The target was a bacterial PIN domain-containing protein.

Target sequence: MRVVFDTNIYISALVFPGGLAEKAIYRVLEGKDELFISKAILDELLRVLATKFSKDREELARLAVWLSEIAQFVSPKRKLTILSDEADNRILECAVEAGAEVIVTGDREILDLVQFEGIRILSLREYLKI

Starting binder sequence: NIRVRRQRHIVQFHEFLHESATMRIKITRAQIKAAKKSGSKKLPALQAELKALIKKKGEVAGILKPAIAKLKRVEAEAAQ

Here is the predicted structure of the unmutated complex.
């Protein structure tokens, strides 16, 4: 499947070993799903890891390279203002540009959409059952 | 070779987790030291967090070592 992860899925997977987010990363690493990401999502992820989790520049650079190897980058053409949090709108834009089938998120505002333009919005638990 | 590439990405993932746990332990030890000097009531929670982090780091190392060994075997097989 073509999937987009919310920024917090990446944070959970990289900070808290043994959780459900780690299993979601494994679906991508094993080639079961195709992961899509945008520069906006990557920049937010790196900013949060730097400011809230004290990761240094060298570690962040290696992470950016690793993500570029396991995921496919897209450059969204649409600007969406559907959701109150602009970071959440960047998730929707990435998914639309990628032709994603699924968005994986724990964010209630995104989950409350249920779907967006044929894109299913799943919790981490729901994603791991499919 | 796709098997080599996939296994390398798995190793790199666990290297990130191991580095993250190492840094969080260092930070938590510094917070414990400061909490002891200030008499902070957060000290028991910080000590519990440190214990959990040390356990998690050990779990990651237990996954990482076999993953590295597997990478070396897969690389050797691909070179034959």
């Amino acid at each position: 499947m073509r999937v987009v992860f919310d920024t917090n899925i990446y944070i959970s997977a990289l900070v808290f070993p043994g959780g459900l987010a780690e299993k979601a990363i494994y679906r991508v690493l094993e080639g079961k799903d195709e992961l899509f990401i945008s520069k906006a999502i990557l920049d937010e992820l790196l900013r949060v890891l730097a400011t809230k989790f004290s990761k240094d520049r060298e570690e962040l650079a290696r992470l950016a390279v690793w993500l570029s190897e396991i995921a496919q980058f897209v450059s969204p053409k649409r600007k969406l203002t559907i959701l109150s949090d602009e970071a959440d709108n960047r998730i929707l834009e990435c998914a639309v540009e990628a032709g994603a089938e699924v968005i994986v998120t724990g964010d209630r505002e995104i989950l409350d959409l249920v779907q967006f333009e044929g894109i299913r919005i799943l919790s981490l638990r729901e994603y791991l059952k499919i | 070779n796709i098997r080599v590439r996939r296994q390398r990405h798995i190793v790199q993932f666990h290297e990130f987790l191991h580095e993250s746990a190492t840094m969080r332990i260092k930070i938590t030890r510094a917070q414990i030291k400061a909490a002891k000097k200030s008499g902070s009531k957060k000290l028991p929670a910080l000590q519990a967090e440190l214990k959990a982090l040390i356990k998690k780091k050990g779990e990651v190392a237990g996954i990482l070592k076999p993953a590295i060994a597997k990478l070396k075997r897969v690389e050797a097989e691909a070179a034959q």

All structures and binding outcomes described here were computed, not measured.

## Design 1: M23L

M23, on the binder's first helix, only grazed target S54. Replacing it with leucine left computed binding about level, so the starting sequence remained the parent. L23 rested against S54, but this contact with a small polar residue apparently added little.

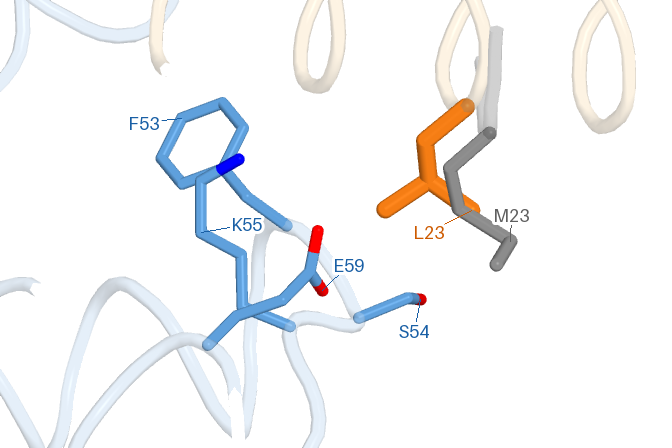
M23L near target F53, S54, K55 and E59, with the old side chain gray, the new one orange and target residues blue. Only one of the repeated predictions is pictured each time, with dashes for its possible hydrogen bonds; the discussion ignores those that don't recur across predictions.

## Design 2: L17W and S20V

In the first helix, binder L17 lay against target L14 and P17, while S20 hydrogen-bonded to target K55. With both replaced, computed binding went down sharply. The binder could not be placed reliably. Crowding by tryptophan was plausible, but its effect could not be separated from valine's.

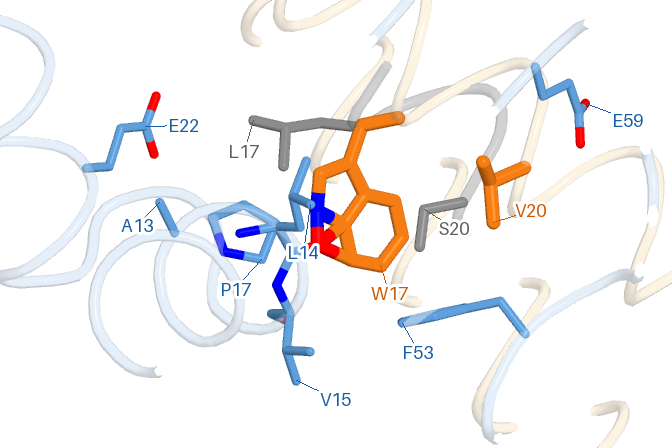
L17W and S20V near target L14, P17, E22 and F53.

## Design 3: L17M

Methionine alone replaced the leucine touching target L14 and P17. Computed binding hardly moved, and the parent was kept. M17 retained P17 and traded L14 for target E22, perhaps an even exchange for a flexible chain of similar size.

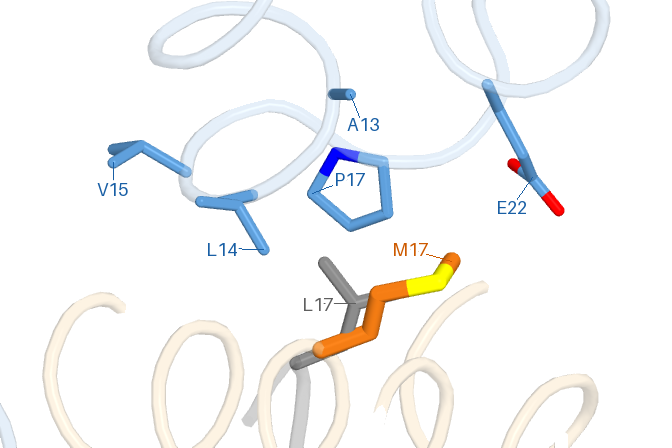
L17M near target L14, P17 and E22.

## Design 4: F16V and S20Y

Binder F16 nestled among target L14, R62, L63 and W66, one helical turn from the serine bonded to target K55. The double replacement was a far poorer predicted binder, with no dependable bound structure. Valine may have underfilled the pocket, tyrosine may have crowded the serine's site, or both.

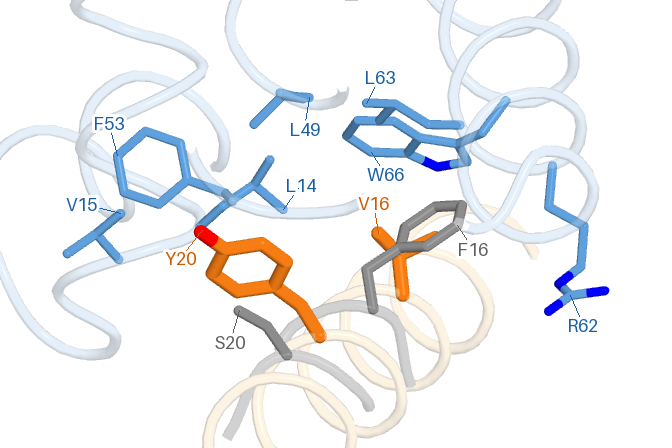
F16V and S20Y near target L14, F53, L63 and W66.

## Design 5: E19L

Binder E19 formed a salt bridge with target R62 but also sat near the like-charged target E59. Computed binding went down with leucine, so glutamate stayed. L19 still touched R62, without the charge pairing. Binder F16 also lost contact with target R62 and W66, and binder H9 lost its hydrogen bond to target E69. These losses probably outweighed the relief of repulsion and new hydrogen bonds from binder H14 and S20.

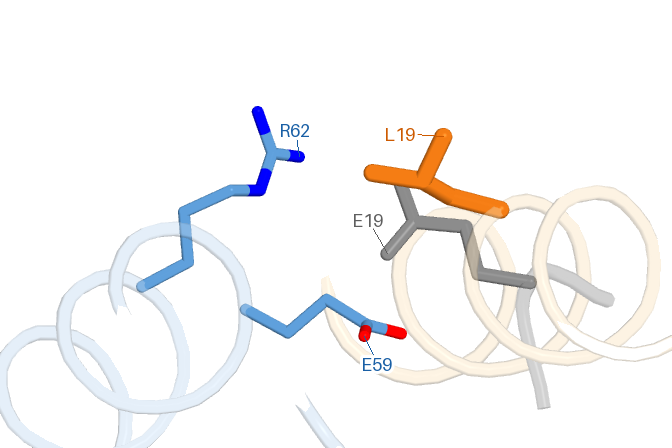
E19L near target E59 and R62.

## Design 6: F16L and K51V

Binder F16 occupied the pocket beside target L14 and W66, whereas K51, on the second helix, had no lasting target partner. This design was about as good a predicted binder as the parent and was not carried forward. L16 lost target L14 but kept R62, L63 and W66, suggesting that a sizeable aliphatic group could stand in for the ring.

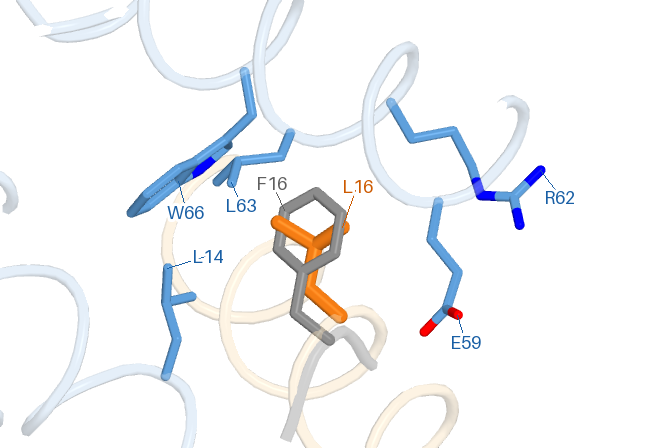
F16L near target L14, R62, L63 and W66.

## Design 7: R24I

Further along the first helix, R24 hydrogen-bonded to the backbone of target V15 and leaned on target F16. Isoleucine gave a better predicted binder, which became the parent. I24 itself only brushed V15, while binder S20 now settled against that residue. A subtle repositioning may have helped, though the contacts did not clearly explain the gain.

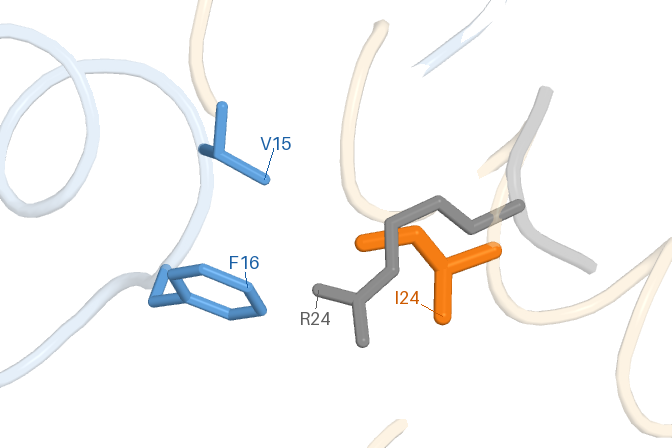
R24I near target V15 and F16.

## Design 8: L17Q and I24R

Binder L17 made nonpolar contact with target L14 and P17, and I24 skimmed target V15. With glutamine at 17 and arginine back at 24, computed binding went up, making this the new parent.

Q17 kept leucine's contacts and added hydrogen bonds to target E22 and the backbone of target A13. R24 regained its bond to V15, although binder S20 lost its bonds to target L14 and K55. This design differed from the start only by L17Q, so that replacement accounted for its advantage over the start. The amide probably satisfied polar groups that leucine and methionine could not.

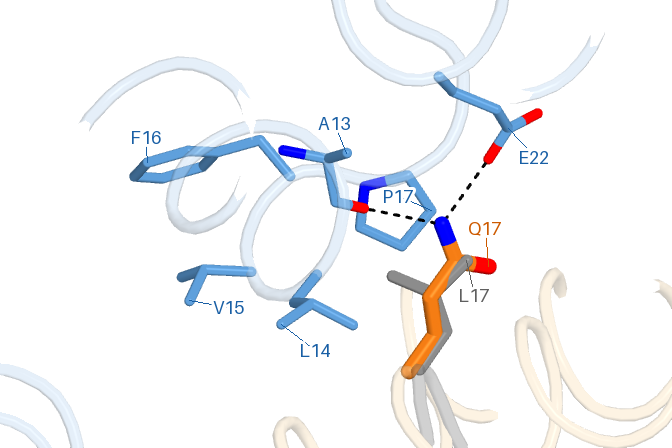
L17Q near target A13, L14, P17 and E22.

## Design 9: P44K and V74A

Neither P44 nor V74, both in the binder's second helix, consistently touched the target. Replacing them made no appreciable difference to computed binding, and the parent stood. The new residues also stayed off the interface, the likely reason they mattered little.

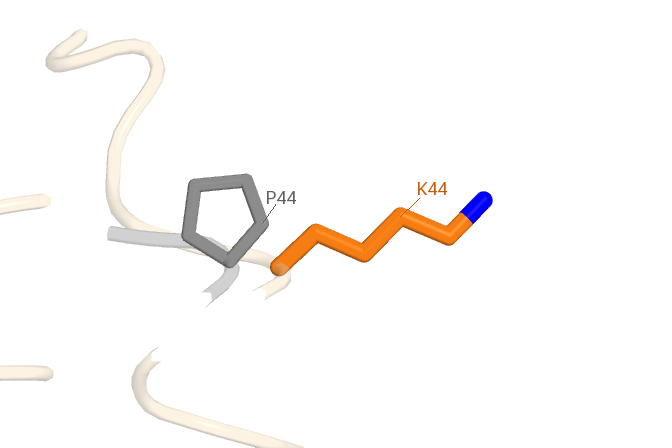
P44K, with no target residue close enough to draw.

## Design 10: H9L and I10T

Early in the first helix, H9 hydrogen-bonded to target E69, touched I70 and made a backbone hydrogen bond with W66. Binder I10 lay across target Y26 and L29. Computed binding held steady, and neither replacement was kept. L9 preserved the backbone bond and contacted W66, E69 and I70, while the smaller T10 reached only Y26. A new bond from binder R5 to the E69 backbone may have offset the losses.

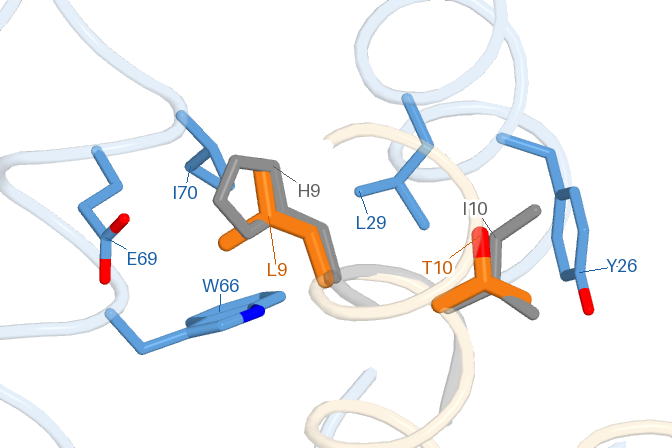
H9L and I10T near target Y26, L29, W66, E69 and I70.

## Design 11: V60Y

From the binder's second helix, V60 reached target P17. Tyrosine made a poorer predicted binder and was dropped. Y60 still met P17, but binder Q17 no longer did, suggesting that the large ring disturbed the fit around this target loop.

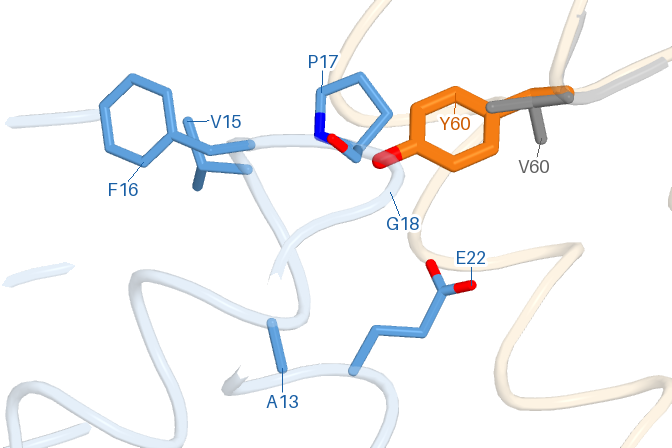
V60Y near target F16, P17, G18 and E22.

## Design 12: K56V

One turn away, binder K56 also rested on target P17. Computed binding was essentially unchanged with valine, so lysine remained. V56 maintained the contact, which implied that the proline needed a hydrocarbon neighbour more than a charge.

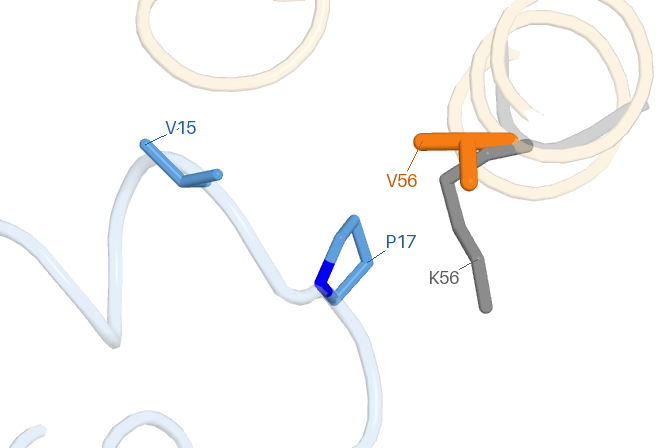
K56V near target V15 and P17.

## Design 13: R24L

In the parent, R24 lay against target V15 and bonded to its backbone. Leucine produced a comparable predicted binder and was not adopted. L24 touched target F53 instead, and binder S20 recovered hydrogen bonds to target K55 and the L14 backbone, possibly compensating for the missing arginine.

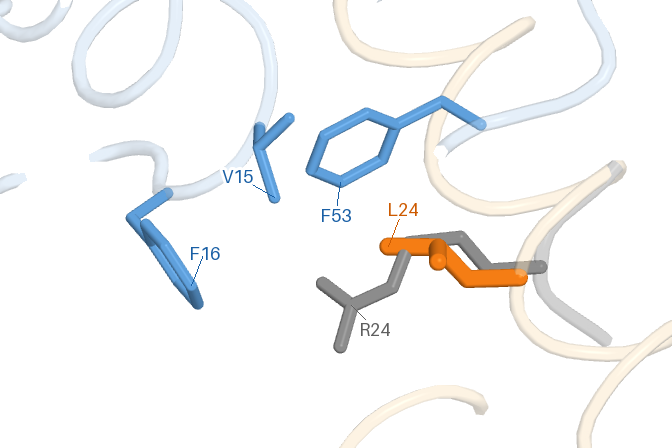
R24L near target V15, F16 and F53.

## Design 14: R24V

The smaller valine replaced the same arginine beside target V15. Computed binding again stayed level, leaving the parent in place. V24 also met target F53, while binder S20 regained the same bonds and touched V15. Position 24 seemed to allow either a backbone bond or a nonpolar side chain accompanied by closer contact from S20.

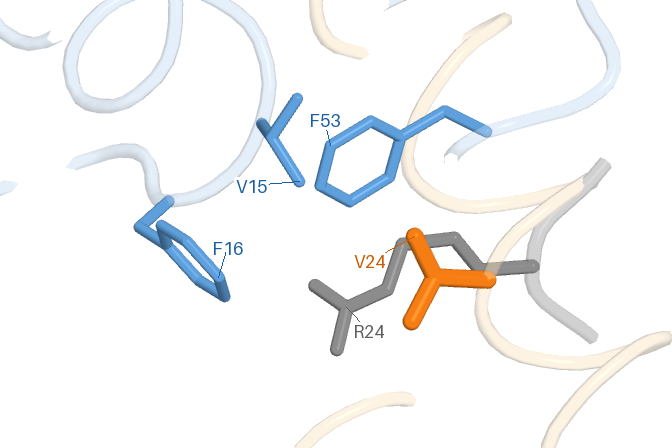
R24V near target V15, F16 and F53.

## Design 15: F13Y

Binder F13 was surrounded by target A13, L14, E22, I25, Y26, L29 and W66. Adding a hydroxyl moved computed binding neither clearly up nor down, and phenylalanine was retained. Y13 kept all these neighbours and hydrogen-bonded to the A13 backbone. That bond may only have repaid the cost of removing the hydroxyl from water.

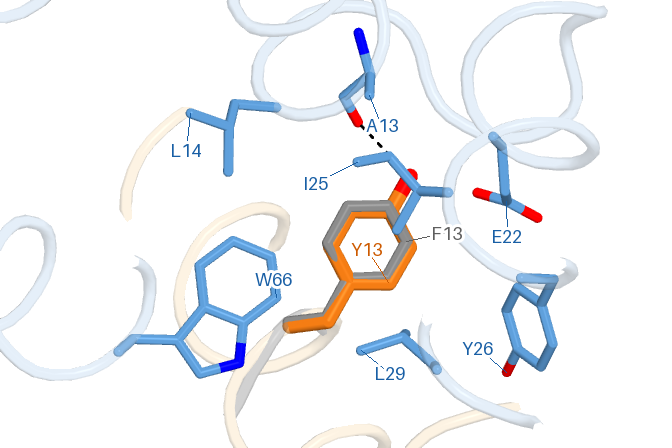
F13Y near target A13, L14, I25, Y26 and W66.

## Design 16: Q17M and S20W

Binder Q17 hydrogen-bonded to target A13 and E22, while S20 made only glancing contact with target L14, V15, K55 and E59. Computed binding went down steeply for this pair. M17 touched target L14 and P17 without glutamine's bonds, and W20 pressed against target L14, L49, F53 and K55. Binder H14 lost its bond to target Y26, and binder F16 lost L14. Both missing polar bonds and added bulk may have contributed.

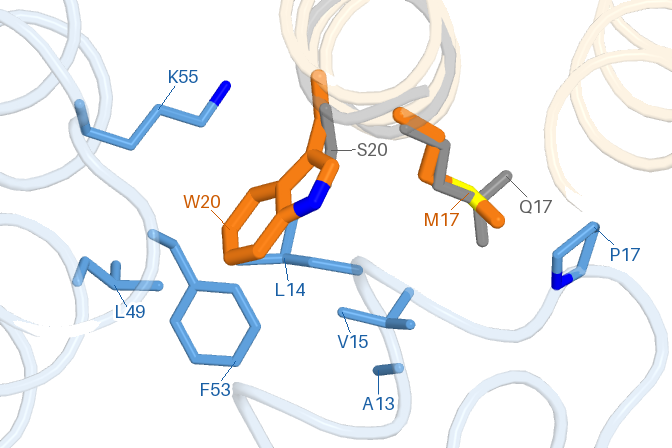
Q17M and S20W near target L14, P17, L49, F53 and K55.

## Design 17: S20I and M23E

Binder S20 sat loosely beside target L14 and K55, and M23 contacted target S54. The result was a similar predicted binder, so the parent was unchanged. I20 fitted against target L14, F53 and K55, E23 kept S54, and binder E19 gained a salt bridge to K55. Position 20 apparently had room for a medium nonpolar group, at least in this pairing.

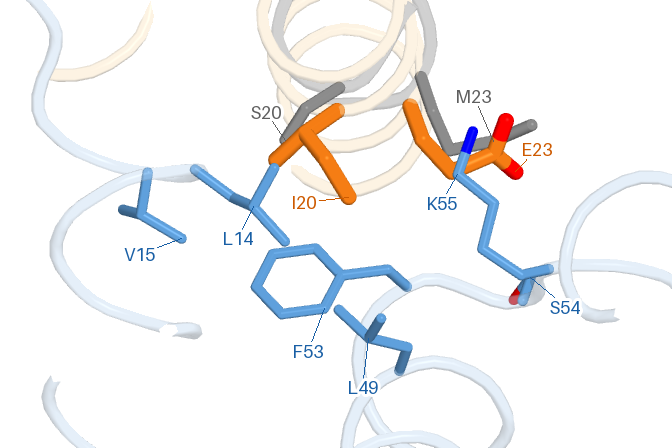
S20I and M23E near target L14, F53, S54 and K55.

## Design 18: A21L and K37E

A21 and K37, both on the binder's first helix, lacked persistent target contacts. Computed binding went up, and both replacements were kept. L21 reached target P17, binder S20 regained its bonds to target K55 and the L14 backbone, and E37 remained off the interface. Better coverage of the proline was a plausible cause, although neither replacement was tested alone.

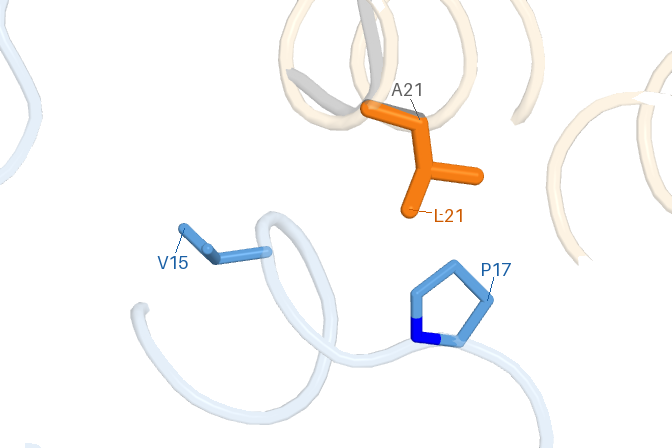
A21L near target V15 and P17.

## What the predictions favored

Design 18, carrying L17Q, A21L and K37E, was the best overall and a far better predicted binder than the start, with a confidently modelled interface.

Final sequence: NIRVRRQRHIVQFHEFQHESLTMRIKITRAQIKAAKESGSKKLPALQAELKALIKKKGEVAGILKPAIAKLKRVEAEAAQ

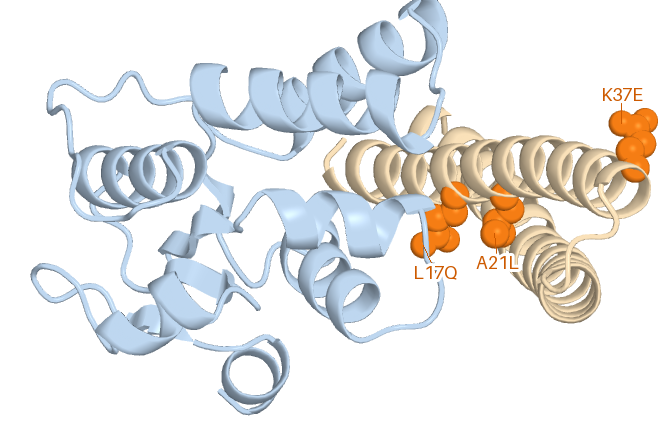
The final complex, with the target pale blue, the binder pale orange and side chains that differ from the start as orange spheres.

The predictions favored a first helix with large nonpolar residues facing target L14 and W66: an aromatic ring at binder position 13, and phenylalanine or leucine at 16. Around these, binder H9 and H14 supplied hydrogen bonds, though H9 was replaceable, and glutamate at 19, paired with target R62, was preferred to leucine.

Near target P17, the preferred arrangement was glutamine at binder position 17, bonding to target A13 and E22, with hydrocarbon contact from binder positions 21, 56 and 60. Leucine at 21 was favored together with E37. Binder positions 23 and 24 accepted both charged and nonpolar side chains.

The main thing to avoid was new aromatic bulk beside the target's loops. Every design with tryptophan or tyrosine at binder position 17, 20 or 60 was a poorer predicted binder, although only V60Y tested this in isolation.